Side-chain substitutions in a minibinder against a GRAM domain-containing protein

The surface that the binder covers on this GRAM domain-containing protein from Bacillota is largely nonpolar. Aromatic and aliphatic side chains from strands and loops lie beside a glycine-rich stretch of strand and a loop lysine.

Target sequence: MGGAYSASLCRGGITGGCLTIQPGGLLFTTQKIQVPRDKRRIFIPFADLRGVGPSRVFGFPAVRLETGAQGWEFVIFRRAAFLRELRSCWLGREISF

Starting binder sequence: MSEEDRKSLNEFKEFAEKLIKEGKVSKKKLRDKVDEIVESKGPSPVVIEKMLVIAISIIMMMQ

Predicted complex (target, then binder):
């Protein structure tokens, strides 16, 4: 039960959407109609997270999420608030990096 | 797209165009303007995406 943050997914291109902190992980959703429905939602379970940290995309505030399979990077203008809430929600699980 | 979203996007486009014409483009100025518009007007994620695409394209052309 966490907040929702305006976020832009940076993966080959930039996709605007919302990154929501949920009890078991992070949910990214986008309202882009051209994106197939099954690709308009990306769920990243906390169990898959190996590392979370601040980063930058061309100088814009971003958060990088590391999993075993791939890394995820989101531009989030409310980055400090997002990281503070994520740390609060995630600390009850495994070691963060 | 709402009228407020359109105004936010146009505000950013006009700002960026002015910087290019004046030869004053910088990563910091582009970032600060996006931050200002997001903070003051709260535009939709689609507009934020579009502003980021414009800003990043300009930054890439500087390199």
């Amino acid at each position: 039960m966490g907040g929702a943050y305006s976020a832009s997914l940076c993966r080959g291109g930039i996709t605007g959407g919302c990154l929501t902190i949920q009890p078991g992980g992070l949910l990214f959703t986008t309202q882009k109609i051209q994106v197939p429905r099954d690709k308009r939602r990306i769920f990243i379970p906390f169990a898959d997270l190996r590392g979370v940290g601040p980063s930058r995309v061309f100088g814009f505030p971003a958060v990088r999420l590391e999993t075993g399979a791939q890394g995820w990077e989101f531009v989030i203008f409310r980055r400090a608030a997002f990281l503070r809430e994520l740390r609060s929600c995630w600390l009850g699980r495994e070691i963060s990096f | 797209m709402s009228e407020e979203d359109r105004k936010s996007l146009n505000e950013f486009k006009e700002f960026a165009e002015k910087l290019i014409k004046e030869g004053k483009v910088s990563k910091k100025k582009l970032r600060d303007k996006v931050d200002e518009i997001v903070e003051s007007k709260g535009p939709s994620p689609v507009v934020i995406e579009k502003m980021l695409v414009i800003a990043i394209s300009i930054i890439m052309m500087m390199q």

The 63-residue binder lays its second and third helices against the target's Phe58, Phe60, Val75 and Phe77, the strand from Ile14 to Gly17, and Lys32. All structures here, and all gains and losses in binding, are computed estimates rather than measurements. Each variant carries one substitution in the binder and is compared with the baseline, the best design up to that point.

The first variant changes arginine 31 to asparagine in helix 2. The arginine rests on the target's Phe60 and hydrogen-bonds to the Gly59 backbone, close to the like charge of Arg56. The variant is predicted to bind much more weakly, and no reliable pose emerges. Losing the long side chain probably costs more than relieving the repulsion gains.

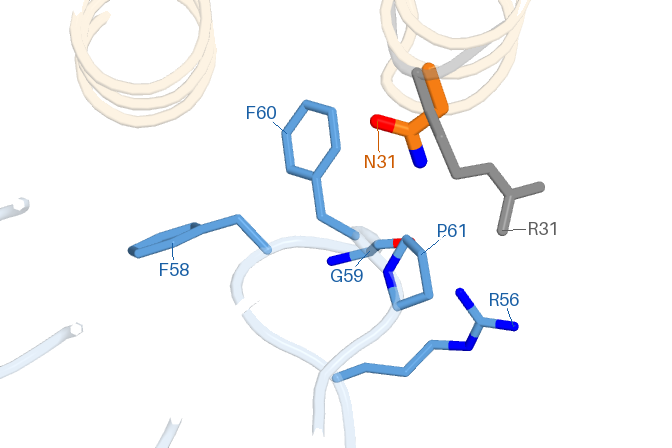
Arginine 31 to asparagine, overlaid on the baseline pose near the target's Arg56, Gly59 and Phe60, with the old side chain gray, the new one orange and target residues blue. Here and below, any dashes link polar atoms that lie close in one sampled model; the text follows the consensus of the predictions, so the two can differ.

Valine 46 to methionine alters a helix 3 residue with no persistent target contact. This substitution is predicted to be helpful. The methionine also stays off the target, and the binder's Pro45 loses its contact with Gly16, so the contacts do not explain the gain. Met46 enters the baseline.

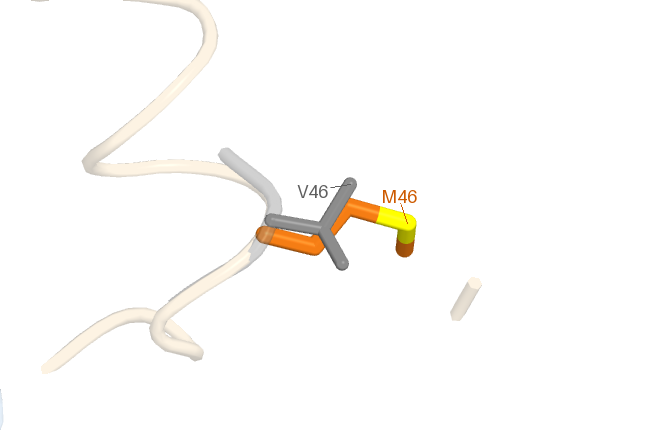
Valine 46 to methionine, with no target residue near enough to draw.

Valine 34 to isoleucine adds a carbon to a helix 2 side chain lying against the target's Phe60 and Phe77. Binding is predicted to be weaker. Isoleucine touches both rings, but the binder's Leu52 loses Ile14 and its Ile59 loses Phe58. The added bulk may shift how helix 3 sits.

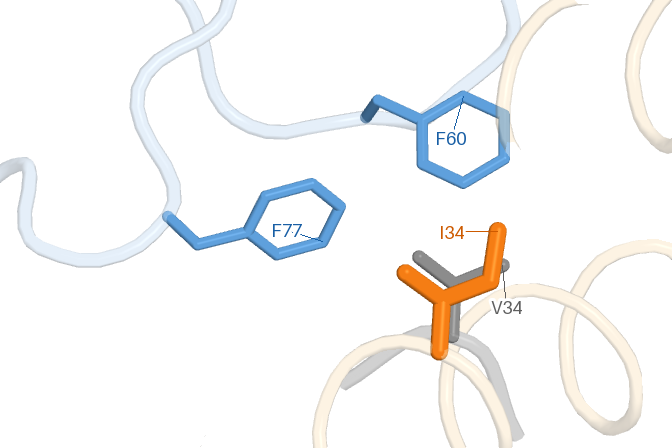
Valine 34 to isoleucine, with the target's Phe60 and Phe77.

In helix 3, isoleucine 59 to leucine rearranges a side chain that touches the target's Phe58. The change is predicted to be strongly deleterious and leaves the binder's placement uncertain. As the two residues are isomers, shape probably matters here beyond hydrophobicity alone.

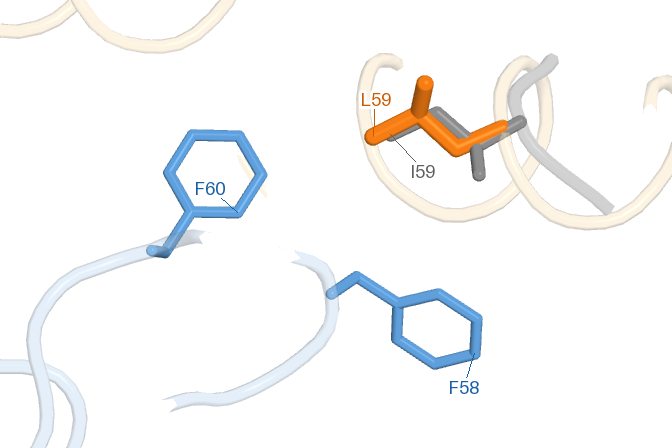
Isoleucine 59 to leucine, with the target's Phe58 and Phe60.

The next variant takes valine 34 to proline, at the contact with the target's Phe60 and Phe77. It is expected to hurt greatly, and yields no dependable complex. Proline cannot donate a backbone hydrogen bond and likely distorts helix 2.

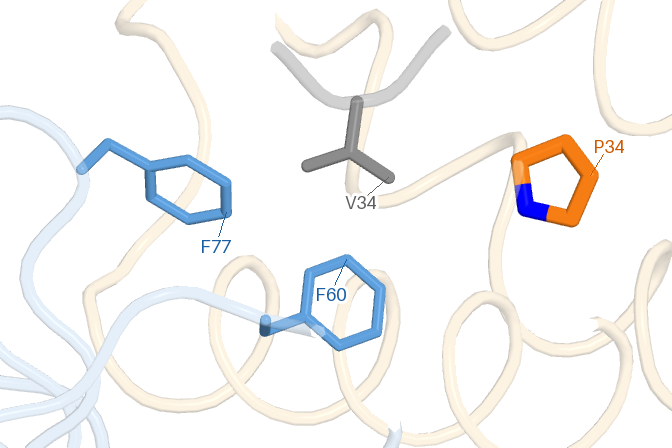
Valine 34 to proline, overlaid on the baseline pose beside the target's Phe60 and Phe77.

Valine 38 to tryptophan enlarges another helix 2 residue that meets the target's Phe77. Much weaker binding is predicted, without a well-defined pose. The indole may be too large for the space beside that ring.

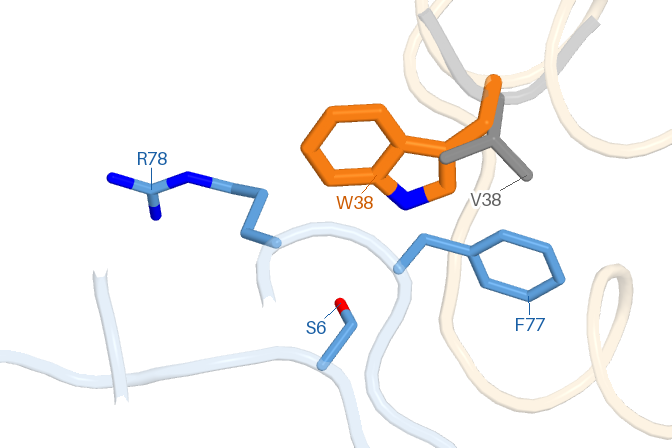
Valine 38 to tryptophan, overlaid on the baseline pose near the target's Ser6, Phe77 and Arg78.

Glutamate 49 to glycine removes a helix 3 side chain. The glutamate lies along the target's Ile14, Thr15, Gly16 and Lys32, hydrogen-bonding to the Gly16 backbone and forming a salt bridge with the lysine. The substitution is predicted to be very harmful, and the model cannot place the binder with confidence. Loss of this polar anchor is the likely cause, and glycine may also loosen the helix.

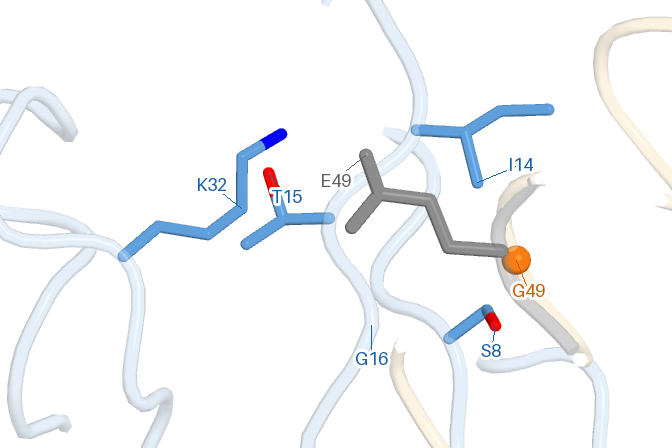
Glutamate 49 to glycine, overlaid on the baseline pose by the target's Ile14, Thr15, Gly16 and Lys32.

Further along helix 3, isoleucine 56 to leucine affects a contact with the target's Phe58 and Phe60. This variant is predicted to bind far more weakly and has no trustworthy pose. Leucine branches farther from the backbone, which may fit these rings poorly.

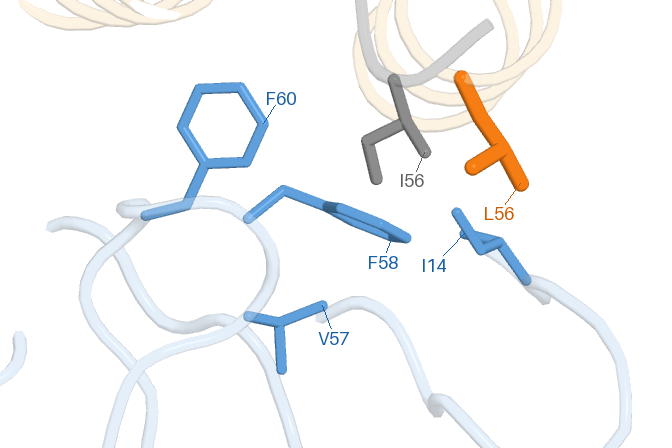
Isoleucine 56 to leucine, with the target's Phe58 and Phe60.

Arginine 31 to tyrosine replaces a residue that, in the current baseline, lies against the target's Gly59 and Phe60. The effect is predicted to be severely deleterious, with no settled binding mode. A rigid ring presumably cannot follow the surface as the flexible arginine does.

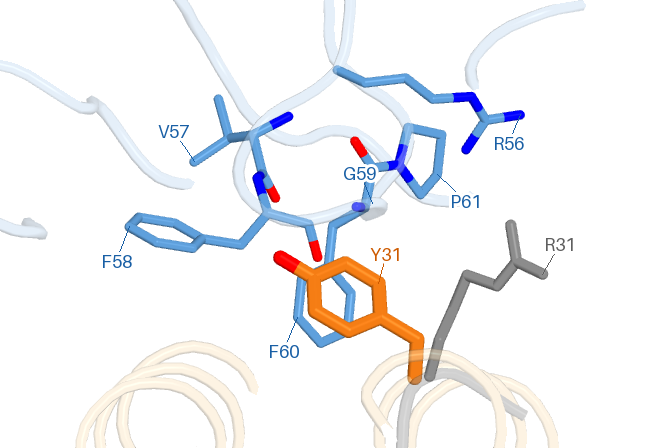
Arginine 31 to tyrosine, overlaid on the baseline pose near the target's Gly59 and Phe60.

Leucine 52 to tyrosine changes a central helix 3 residue, which touches the target's Ile14, Phe60, Val75 and Phe77. It is expected to hurt badly, and the complex becomes uncertain. Tyrosine probably overfills this hollow and brings a hydroxyl into nonpolar surroundings.

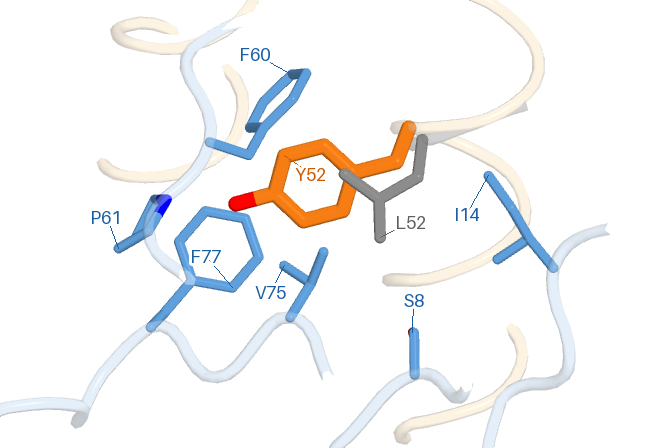
Leucine 52 to tyrosine, overlaid on the baseline pose among the target's Ile14, Phe60, Val75 and Phe77.

Glutamate 49 to tyrosine puts a ring in place of the carboxylate that engages the target's Gly16 backbone and Lys32. Binding is predicted to weaken sharply, and no convincing pose is found. Tyrosine can hydrogen-bond, but it is bulky and lacks the charge that likely pairs with the lysine.

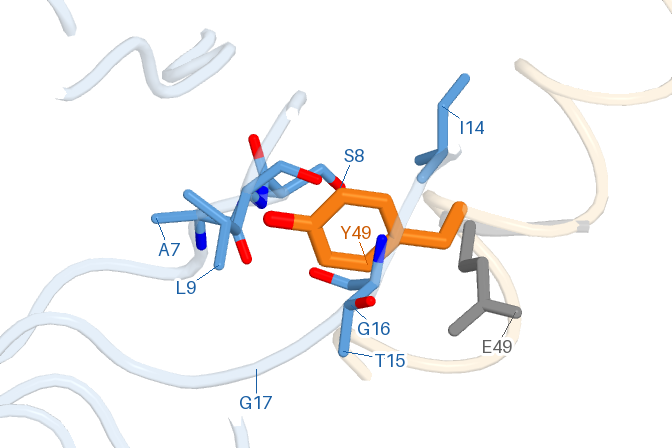
Glutamate 49 to tyrosine, overlaid on the baseline pose along the target's Ile14 to Gly17.

Glutamate 49 to serine offers a small polar group at the same contact with the target's Gly16 and Lys32. It is predicted to be highly harmful, again without a reliable pose. Together with glycine and tyrosine, this suggests a need for glutamate's combination of reach and negative charge.

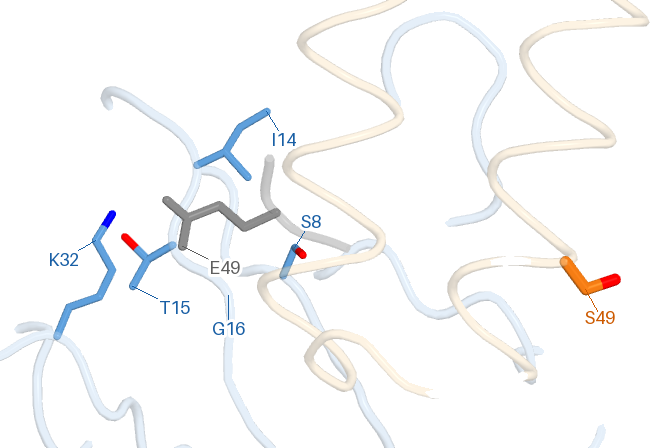
Glutamate 49 to serine, overlaid on the baseline pose by the target's Gly16 and Lys32.

With arginine 31 to serine, the side chain over the target's Gly59 and Phe60 becomes short and uncharged. The variant is predicted to bind much more weakly, and its orientation is unresolved. Like asparagine and tyrosine, serine lacks both arginine's flexible length and its charge, so either could matter.

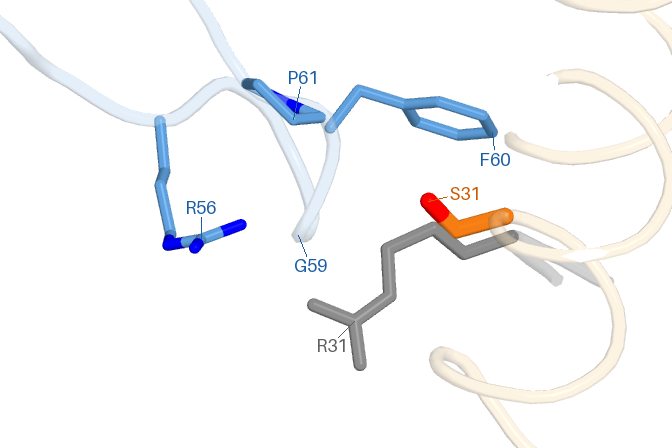
Arginine 31 to serine, with the target's Arg56, Gly59 and Phe60.

Isoleucine 56 to alanine trims the contact with the target's Phe58 and Phe60 to a methyl group. This is predicted to be strongly deleterious, and no firm pose results. Given the leucine result, the position seems to need both isoleucine's volume and its shape.

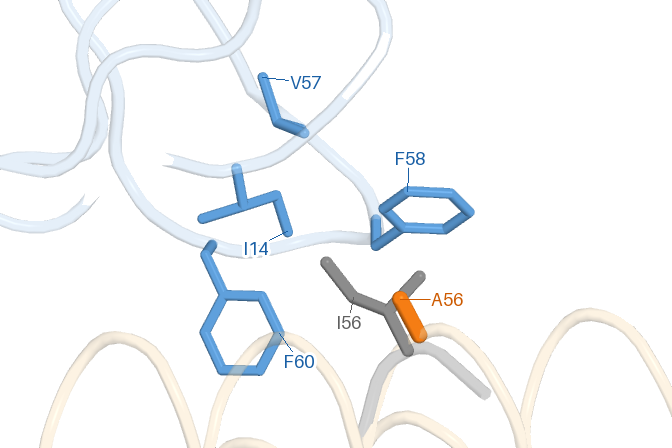
Isoleucine 56 to alanine, with the target's Phe58 and Phe60.

Valine 34 to tyrosine introduces an aromatic ring where valine meets the target's Phe60 and Phe77. It is expected to hurt considerably, leaving no credible pose. Crowding would account for both this result and the milder predicted loss with isoleucine.

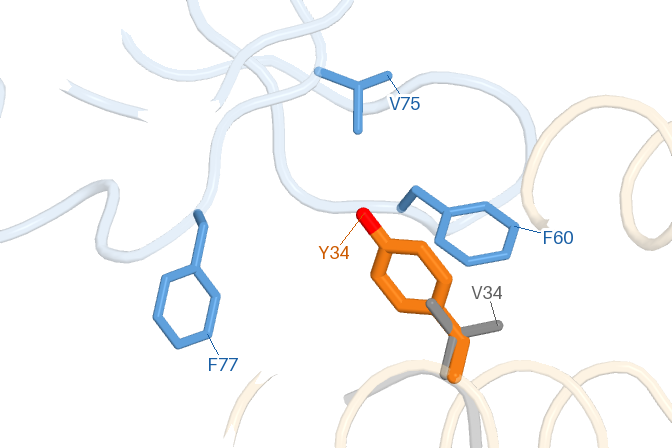
Valine 34 to tyrosine, with the target's Phe60, Val75 and Phe77.

Leucine 52 to alanine shortens the residue seated among the target's Ile14, Phe60, Val75 and Phe77. Far weaker binding is predicted, and the docking is ill defined. Alanine likely leaves the hollow unfilled.

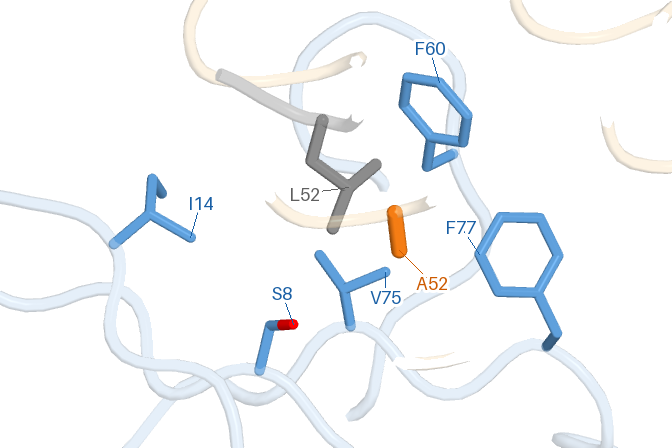
Leucine 52 to alanine, with the target's Ile14, Phe60, Val75 and Phe77.

Near the end of helix 3, methionine 60 to lysine adds a charge to a residue touching the target's Phe58. The substitution is predicted to be strongly beneficial. Lysine keeps that contact, and the binder's Pro45 regains Gly16. Its hydrocarbon stem may cover the ring while its amine faces water, although the contacts hardly explain so large a gain. Lys60 joins Met46 in the baseline.

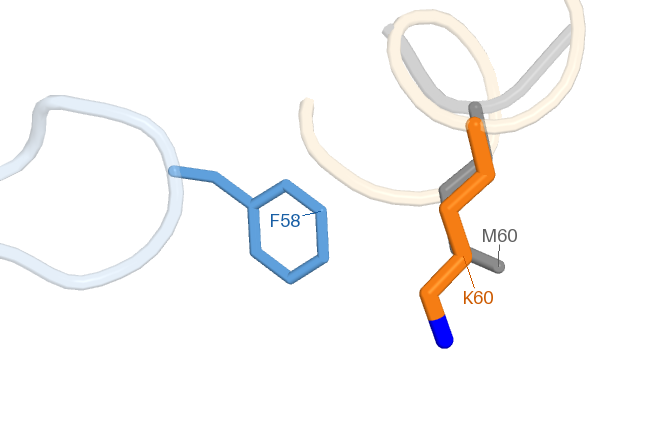
Methionine 60 to lysine, with the target's Phe58.

Leucine 52 to isoleucine moves the branch point of the side chain that contacts the target's Ile14, Phe60, Val75 and Phe77. The variant is predicted to bind much more weakly. All of those contacts remain, but the binder's Ile56 loses Phe60. Alongside tyrosine and alanine, this suggests a hollow closely matched to leucine in size and shape.

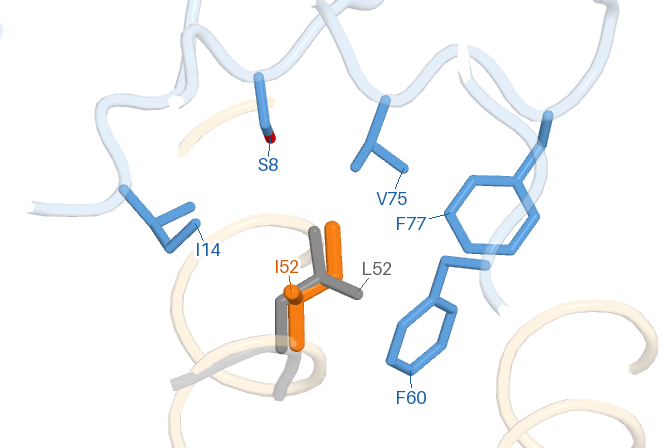
Leucine 52 to isoleucine, with the target's Ile14, Phe60, Val75 and Phe77.

Isoleucine 59 to methionine places an unbranched chain at the contact with the target's Phe58. This variant is predicted to bind more tightly. Methionine touches Phe60 as well as Phe58, probably because it is longer and more flexible than either isoleucine or leucine. Met59 is carried forward.

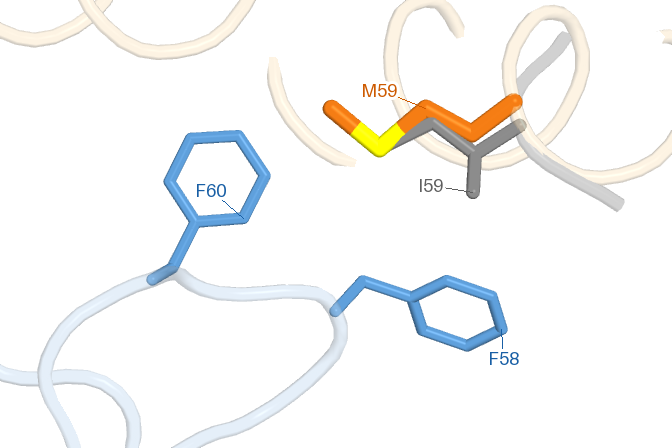
Isoleucine 59 to methionine, with the target's Phe58 and Phe60.

The best design thus combines valine 46 to methionine, isoleucine 59 to methionine and methionine 60 to lysine. It has a confidently modelled interface and is predicted to bind much more tightly than the starting design.

Final binder sequence: MSEEDRKSLNEFKEFAEKLIKEGKVSKKKLRDKVDEIVESKGPSPMVIEKMLVIAISIMKMMQ

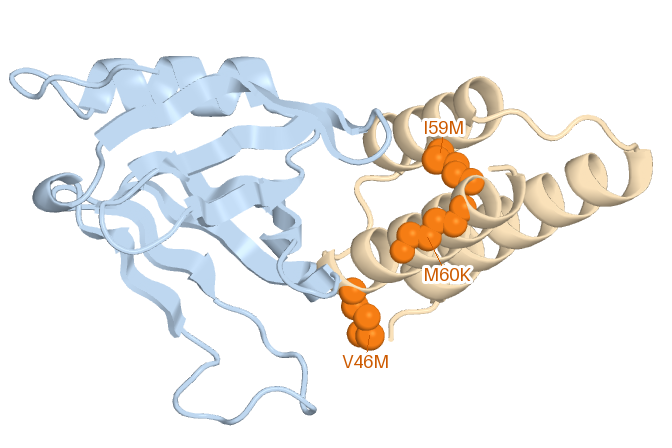
The final complex, with the target pale blue, the binder pale orange and the substituted side chains as orange spheres.

Against this target, the predictions favor closely fitted aliphatic side chains over the phenylalanines. On the binder, that means leucine at 52 in the hollow formed by the target's Ile14, Phe60, Val75 and Phe77, compact valines at 34 and 38 against Phe77, and isoleucine at 56 against Phe58. The binder's Pro45, Ile48, Val53 and Ala55 complete the interface but are untested.

Around this core, the predictions favor long, flexible side chains: glutamate at 49 for the target's Gly16 backbone and Lys32, arginine at 31 over Gly59 and Phe60, methionine at 59 spanning Phe58 and Phe60, and lysine at 60 beside Phe58. Methionine at 46 is also preferred, for reasons that are unclear. They disfavor aromatic rings at binder positions 31, 34, 38, 49 and 52, shortened side chains at 31, 49, 52 and 56, and proline or isoleucine at 34. Exchanging leucine and isoleucine, however conservative it looks, is predicted to be very harmful at 52, 56 and 59.